User: The target is bacterial small ribosomal subunit protein bS20: MLRHKAQQKSVRQSAKRHERNVAQKSTAKTAIKKALASLGTDEAQTNFQMAIKSLDKLESHGILHKNTVARKKSRLMARLNKSLQQA
The starting minibinder is: SYAKRVLEHARELLKSNATKDELADGQLDMIDVMDDEIDEKKKEGKSEEAEKKTDEMYDLLVEFMQLSEKDIEKLKKIKEKVLKIVEEALQ

This is the structural model for those sequences.
Amino acid sequence: MLRHKAQQKSVRQSAKRHERNVAQKSTAKTAIKKALASLGTDEAQTNFQMAIKSLDKLESHGILHKNTVARKKSRLMARLNKSLQQA
Amino acid sequence: SYAKRVLEHARELLKSNATKDELADGQLDMIDVMDDEIDEKKKEGKSEEAEKKTDEMYDLLVEFMQLSEKDIEKLKKIKEKVLKIVEEALQ
């Protein structure tokens, strides 16, 4: 019974996939902005981890291609690494 | 095209009284569109200039996000540089 209920919930959530894709892109932008604003602070590493996680979600849901996600991650990590070297 | 509409919208935001948050969203949208162009140009082996401009836009976004809304003159200079990149892309 519980397996069927979870499967039925997954089917209903698939019907909302388009709106979820828009929301997930917005969530990733917010996480990226927060990460970049936090460079040079103690919160930067955590905020960058959250931004990376958001990009991985976009890839896993088929919203962004893996090569695009890899490039976005590389740009993010380059700036974090530069900031840590200058601290 | 979608790319042109994103760039035109960003240009309008840069000339308006848009909030810092709205401007940052516009810059991220521009970077996404520029990333798509990089992928197309890689098929032809001609992506270097597009990659350089996209990295420049990203560096401007980093600087923009670290400034206070009170840094009026510094923010203005960054917006001018971003606008130059947008206008070159719209040519």
Where do they meet?

Reply: The binder's second and third helices lie against a helical, positively charged surface. Binder acids pair with target Lys29, Lys33, Arg71, Lys72, Arg75 and Arg79, while binder Tyr58, Leu61, Val62 and Met65 gather around target Leu36. All structures and binding outcomes here are computational estimates, and none has been measured.

User: Call the best design so far the reference, and make every edit in that binder. Which way, if any, would Asp55Glu with Lys70Ser move predicted binding?

Reply: Upward. In the third helix, Asp55 forms a salt bridge with target Arg75 and a hydrogen bond to target Arg79's backbone. Glu55 pairs with both arginines' charges, plausibly through its longer reach. Loop position 70 has no steady contact either way, though its edit may contribute. This mutant becomes the reference.

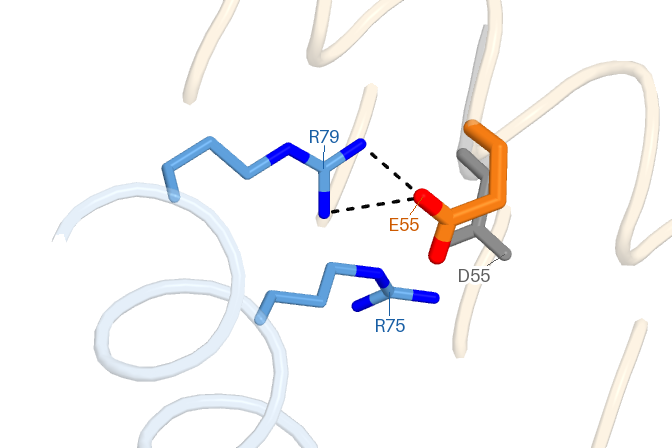
Asp55Glu beside target Arg75 and Arg79, with the old side chain gray, the new one orange and target residues blue. Each close-up shows one of several predicted models, with close polar atoms joined by dashes; the discussion ignores those that don't recur across predictions.

User: Is predicted binding preserved, improved or reduced following Glu55Asn and Val62Ala?

Reply: Reduced. Neutral Asn55 offers hydrogen bonds in place of the salt bridges to target Arg75 and Arg79. The smaller Ala62 still touches target Leu36, but binder Tyr58 no longer does. Lost charge and thinner packing could both matter, and neither edit is kept.

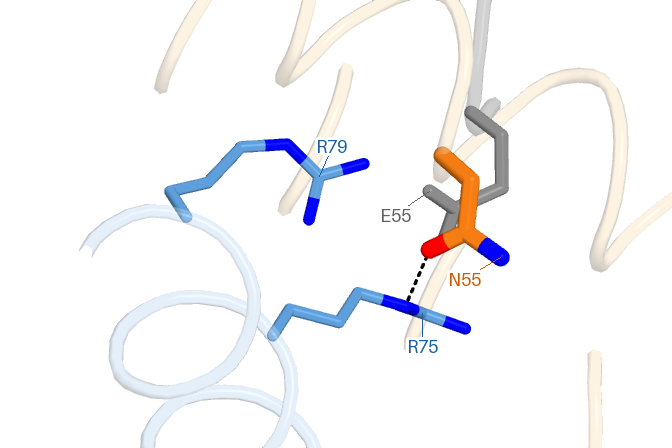
Glu55Asn with target Arg75 and Arg79.

User: True or false: relative to the reference, Ala24Leu, Ile38Leu and Asp39Glu would favor binding.

Reply: False; they are predicted to disfavor it strongly. In the second helix, Leu24 only grazes target Lys33, which Ala24 sits against. Position 38 stays marginal, and Glu39 keeps the salt bridge to target Arg71. Binder Val62 loses target Leu36, but these modest shifts hardly explain so large a drop.

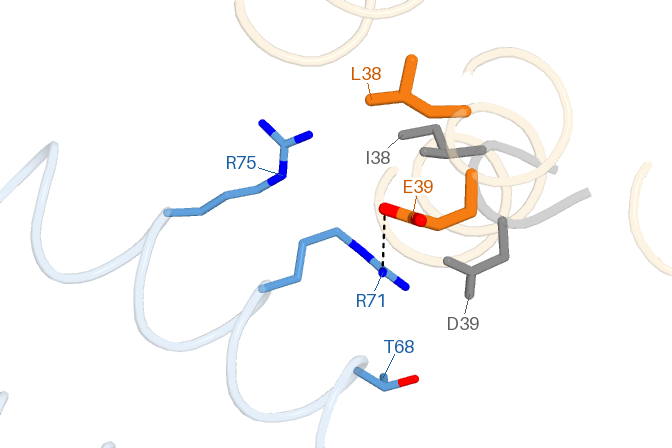
Asp39Glu and Ile38Leu near target Thr68, Arg71 and Arg75.

User: In what direction would Leu28Ile, Asp35Arg and Thr54Gln move predicted binding?

Reply: Sharply downward, with no reliable placement of the binder. In the reference, Leu28 rests on target Lys29 and Lys33, Thr54 skims target Arg75, and Asp35 pairs with target Arg71, Lys72 and Arg75. Putting arginine among those positive charges probably causes repulsion, though that edit is not isolated.

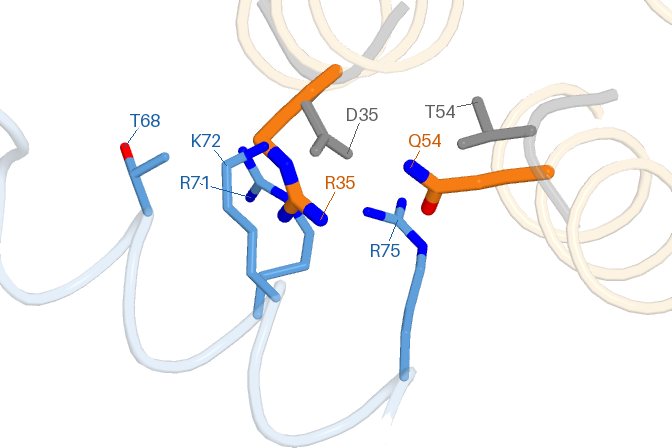
Asp35Arg and Thr54Gln, overlaid on the reference pose, near target Arg71, Lys72 and Arg75.

User: Do Asp35Leu and Gln66Phe preserve, improve or reduce predicted binding?

Reply: They reduce it greatly, and the binder docks differently. Leu35 has no lasting contact where Asp35 holds a cluster of salt bridges. Gln66 hydrogen-bonds to the backbone of target Leu39, whereas Phe66 settles on target Lys29, Ile32 and Leu58. Removing polar anchors while adding a greasy ring may encourage the move.

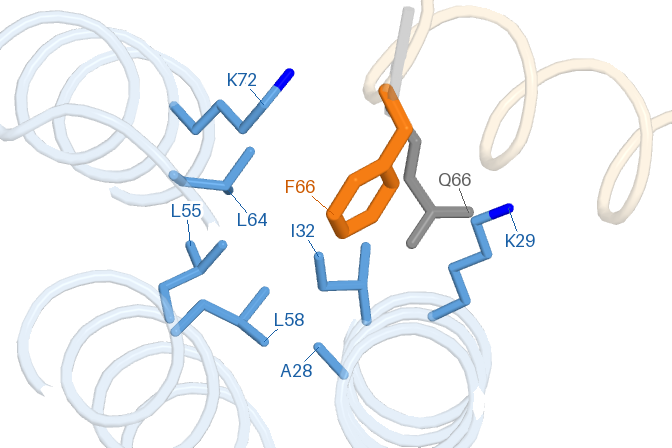
Gln66Phe near target Lys29, Ile32 and Leu58, with the reference binder overlaid on the mutant's pose.

User: True or false: Asp21Pro, Asp29Asn and Tyr58Val would favor binding.

Reply: False; the prediction is far worse, and no dependable pose emerges. The edits remove the acids that pair with target Lys33 and Lys29, along with the ring lying across target Leu36, Arg75 and Arg79. Proline may also disturb the second helix. Any of these could be responsible.

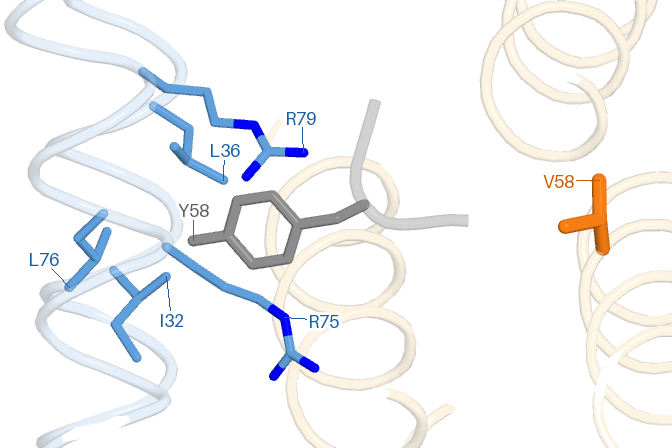
Tyr58Val, superimposed on the reference pose, near target Leu36, Arg75 and Arg79.

User: Where would Glu55Ser with Asp59Glu take predicted binding?

Reply: It stays about level. Ser55 gives up the salt bridges to target Arg75 and Arg79, while Glu59 keeps its own to target Arg79 and adds target Lys82. Binder Asp36 also picks up target Arg71, though binder Asp35 loses target Lys72. Gains may offset losses, and the reference stands.

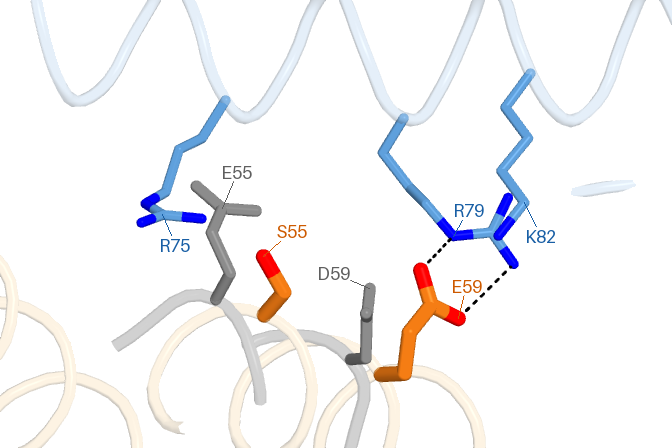
Asp59Glu and Glu55Ser with target Arg75, Arg79 and Lys82.

User: Is predicted binding preserved, improved or reduced after Ile38Asp and Leu61Trp?

Reply: Greatly reduced. Asp38 turns a glancing contact into a salt bridge with target Arg75, and Trp61 extends from target Leu36 to Lys33. However, binder Ala24 loses target Lys33, and binder Asp35 loses its hydrogen bond to target Arg71's backbone. The large ring may crowd the helices despite the added contacts.

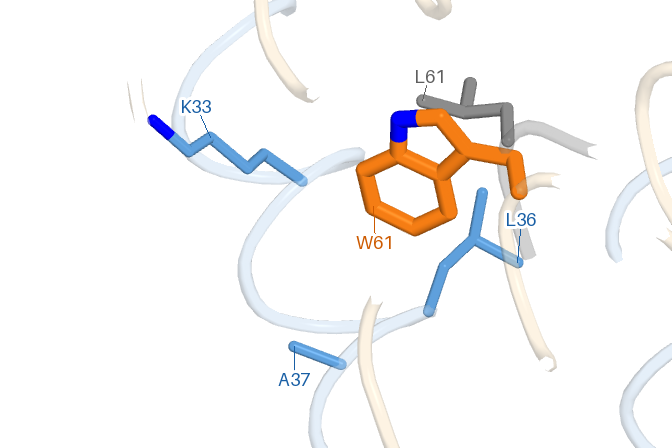
Leu61Trp beside target Lys33, Leu36 and Ala37.

User: True or false: Asp25Asn, Gln27Met and Thr54Glu would favor binding.

Reply: True, as predicted. Glu54 forms a salt bridge with target Arg75, which Thr54 only brushes. Binder Glu51 joins it, while binder Asp35 trades that arginine for target Thr68. Asn25 holds target Lys33 by a hydrogen bond instead of a salt bridge, and position 27 has no steady target contact. The acids gathered at target Arg75 are a plausible cause, but the edits are not separated. All three enter the reference.

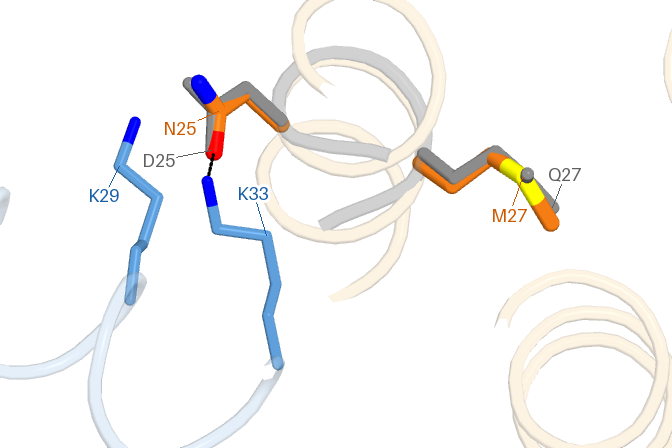
Asp25Asn and Gln27Met, shown with target Lys29 and Lys33.

User: Which way would Ile31Glu, Glu51Ala and Gln66Lys move predicted binding?

Reply: Far downward. Glu31, replacing a marginal contact, pairs with target Lys72 and Arg75, but Ala51 drops the link to that arginine. Lys66 leans on target Leu39 without glutamine's backbone hydrogen bond, and binder Val62 loses that leucine. Extra positive charge probably suits this basic target poorly.

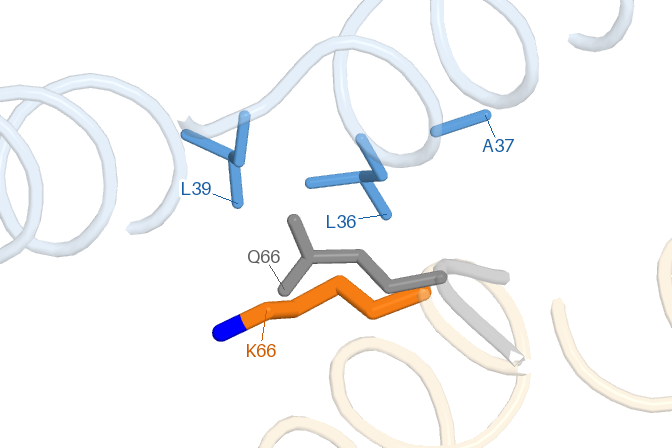
Gln66Lys near target Leu36, Ala37 and Leu39.

User: Is predicted binding preserved, improved or reduced with Glu54Ser and Val62Asp?

Reply: Much reduced. Ser54 keeps only a hydrogen bond to target Arg75, and binder Glu51 lets go of that arginine. Asp62 gains a salt bridge to target Arg79 but abandons valine's packing on target Leu36 and Leu39. A charge seems a poor fit beside those leucines.

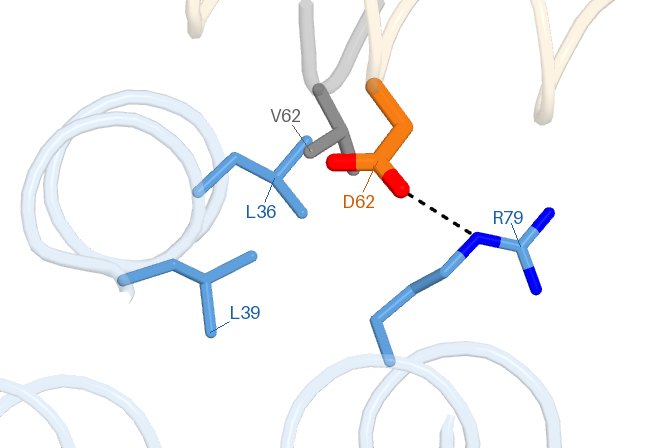
Val62Asp with target Leu36, Leu39 and Arg79.

User: True or false: Asp29Glu, Glu54Asp and Glu55Met would favor binding.

Reply: False; predicted binding falls steeply. Glu29 keeps the salt bridge to target Lys29. The shorter Asp54 loses target Arg75, as does binder Glu51, and Met55 merely brushes target Arg79 where glutamate grips both arginines. Both reach and charge appear to count here.

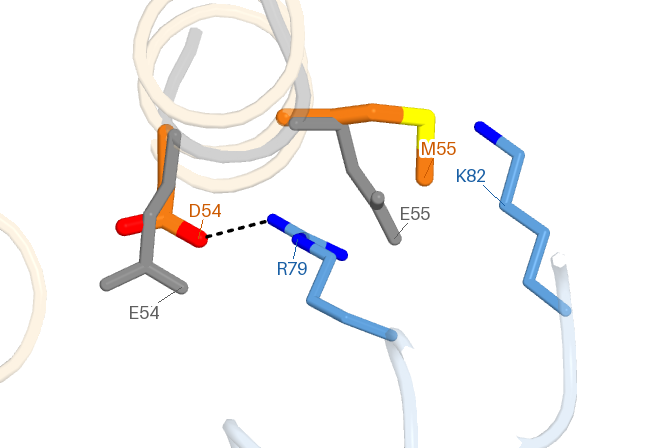
Glu55Met and Glu54Asp with target Arg79 and Lys82, the reference binder overlaid on the mutant's pose.

User: In what direction, if any, would Leu28Met and Asp32Ser move predicted binding?

Reply: Essentially none. Met28 keeps leucine's contacts with target Lys29 and Lys33 and adds target Ile32. Ser32 replaces the salt bridge to target Lys72 with a hydrogen bond, so a neutral polar partner may suffice there. The reference is unchanged.

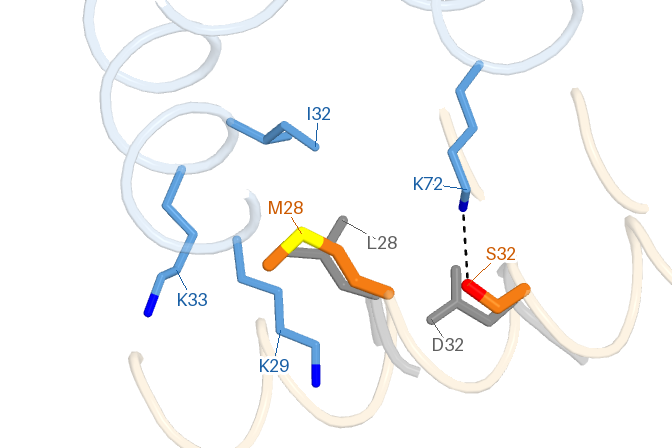
Leu28Met and Asp32Ser among target Lys29, Ile32, Lys33 and Lys72.

User: Do Glu51Asp and Glu55Gln leave predicted binding preserved, improved or reduced?

Reply: Reduced. Asp51 still pairs with target Arg75. Gln55 lies against that arginine but loses the salt bridges to it and target Arg79, plus a backbone hydrogen bond. Since glutamine is about glutamate's size, the missing charge is the likelier cause.

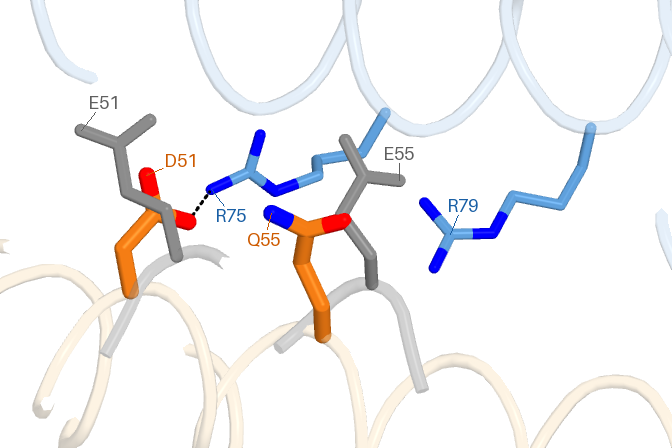
Glu55Gln and Glu51Asp beside target Arg75 and Arg79.

User: True or false: Ala24Leu, Asp35Ala and Met65Phe would favor binding.

Reply: False; they are expected to weaken it greatly. Ala35 hydrogen-bonds to target Arg71 through backbone but cannot form salt bridges with it or target Lys72. Leu24 still meets target Lys33, and Phe65 keeps methionine's contacts with target Lys33, Leu36 and Ala37. Yet binder Val62 loses target Leu36 and binder Gln66 loses target Leu39, so bulk may add to the cost of the missing acid.

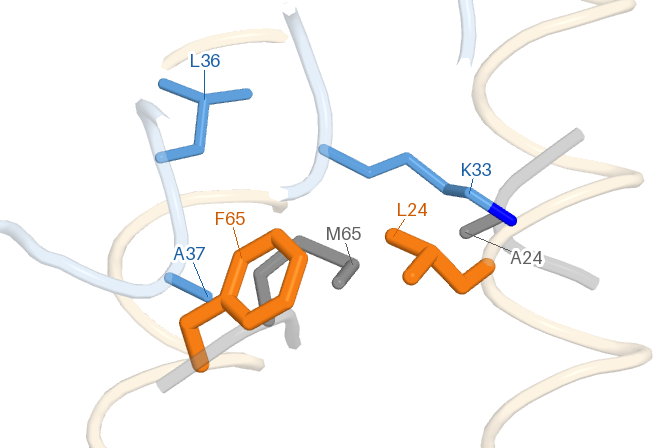
Met65Phe and Ala24Leu against target Lys33, Leu36 and Ala37.

User: How would Asp32Gln and Val62Thr move predicted binding?

Reply: It stays roughly put. Gln32 hydrogen-bonds to target Lys72, again suggesting that this position can do without a charge. Thr62, shaped much like valine, keeps target Leu36 and Arg79 while losing target Leu39. The edits are not carried forward.

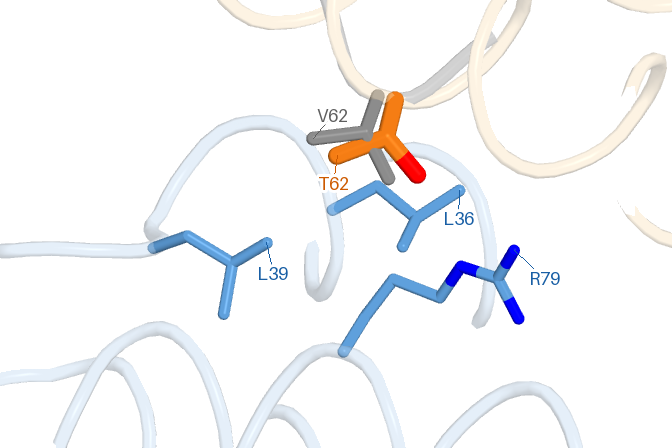
Val62Thr near target Leu36, Leu39 and Arg79.

User: Is predicted binding preserved, improved or reduced following Asn25Leu and Asp35Gln?

Reply: Sharply reduced. Leu25 rests on target Lys29 and Lys33 but cannot hydrogen-bond as asparagine does. Gln35 makes a hydrogen bond to target Lys72 in place of salt bridges to it and target Arg71. Binder Glu51 and Glu55 also lose target Arg75, suggesting that the disturbance spreads.

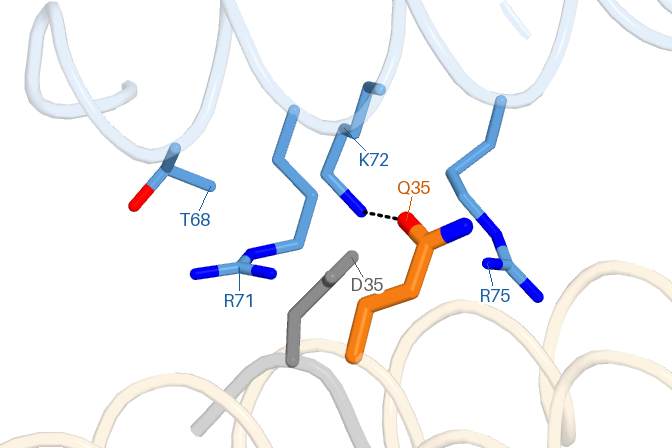
Asp35Gln with target Thr68, Arg71, Lys72 and Arg75.

User: Which design is best overall?

Reply: The one carrying Asp25Asn, Gln27Met, Thr54Glu, Asp55Glu and Lys70Ser. Its interface is modelled confidently, and its predicted binding is far better than the starting design's.
Its sequence is: SYAKRVLEHARELLKSNATKDELANGMLDMIDVMDDEIDEKKKEGKSEEAEKKEEEMYDLLVEFMQLSESDIEKLKKIKEKVLKIVEEALQ

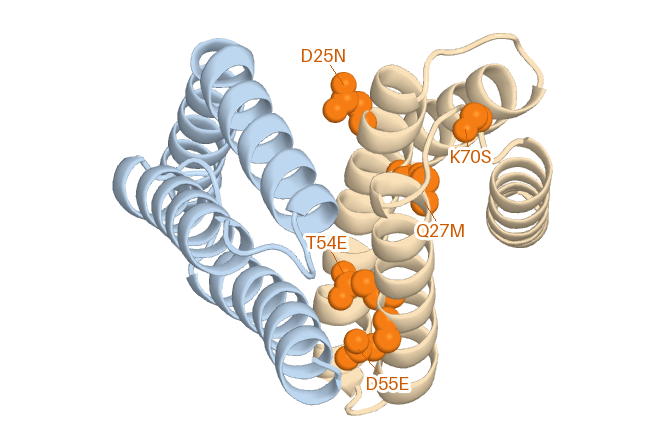
The final complex, with the target pale blue, the binder pale orange and side chains changed from the start as orange spheres.

User: What does this target want from a binder?

Reply: The predictions favor acids facing its basic side chains, around a compact hydrophobic patch. Binder Asp35 serves target Arg71 and Lys72, and every mutant replacing it fares far worse, though always alongside other edits. Glutamates at binder positions 51, 54 and 55 surround target Arg75, with Glu55 and Asp59 holding target Arg79. Losing the charge at 55 is tolerated only in the mutant that also has Glu59. Binder Asp21, Asp29 and Asp39 pair with target Lys33, Lys29 and Arg71, while positions 25 and 32 accept neutral hydrogen-bonding side chains.

For packing, the predictions favor keeping binder Tyr58 on target Arg75, leucine or methionine at 28, and Leu61, Met65 and valine or threonine at 62 against target Leu36, with Gln66 bonding to target Leu39's backbone. With the caution that edits come in groups, they argue against added positive charge, an acid at 62, and extra bulk at 24, 61 or 65.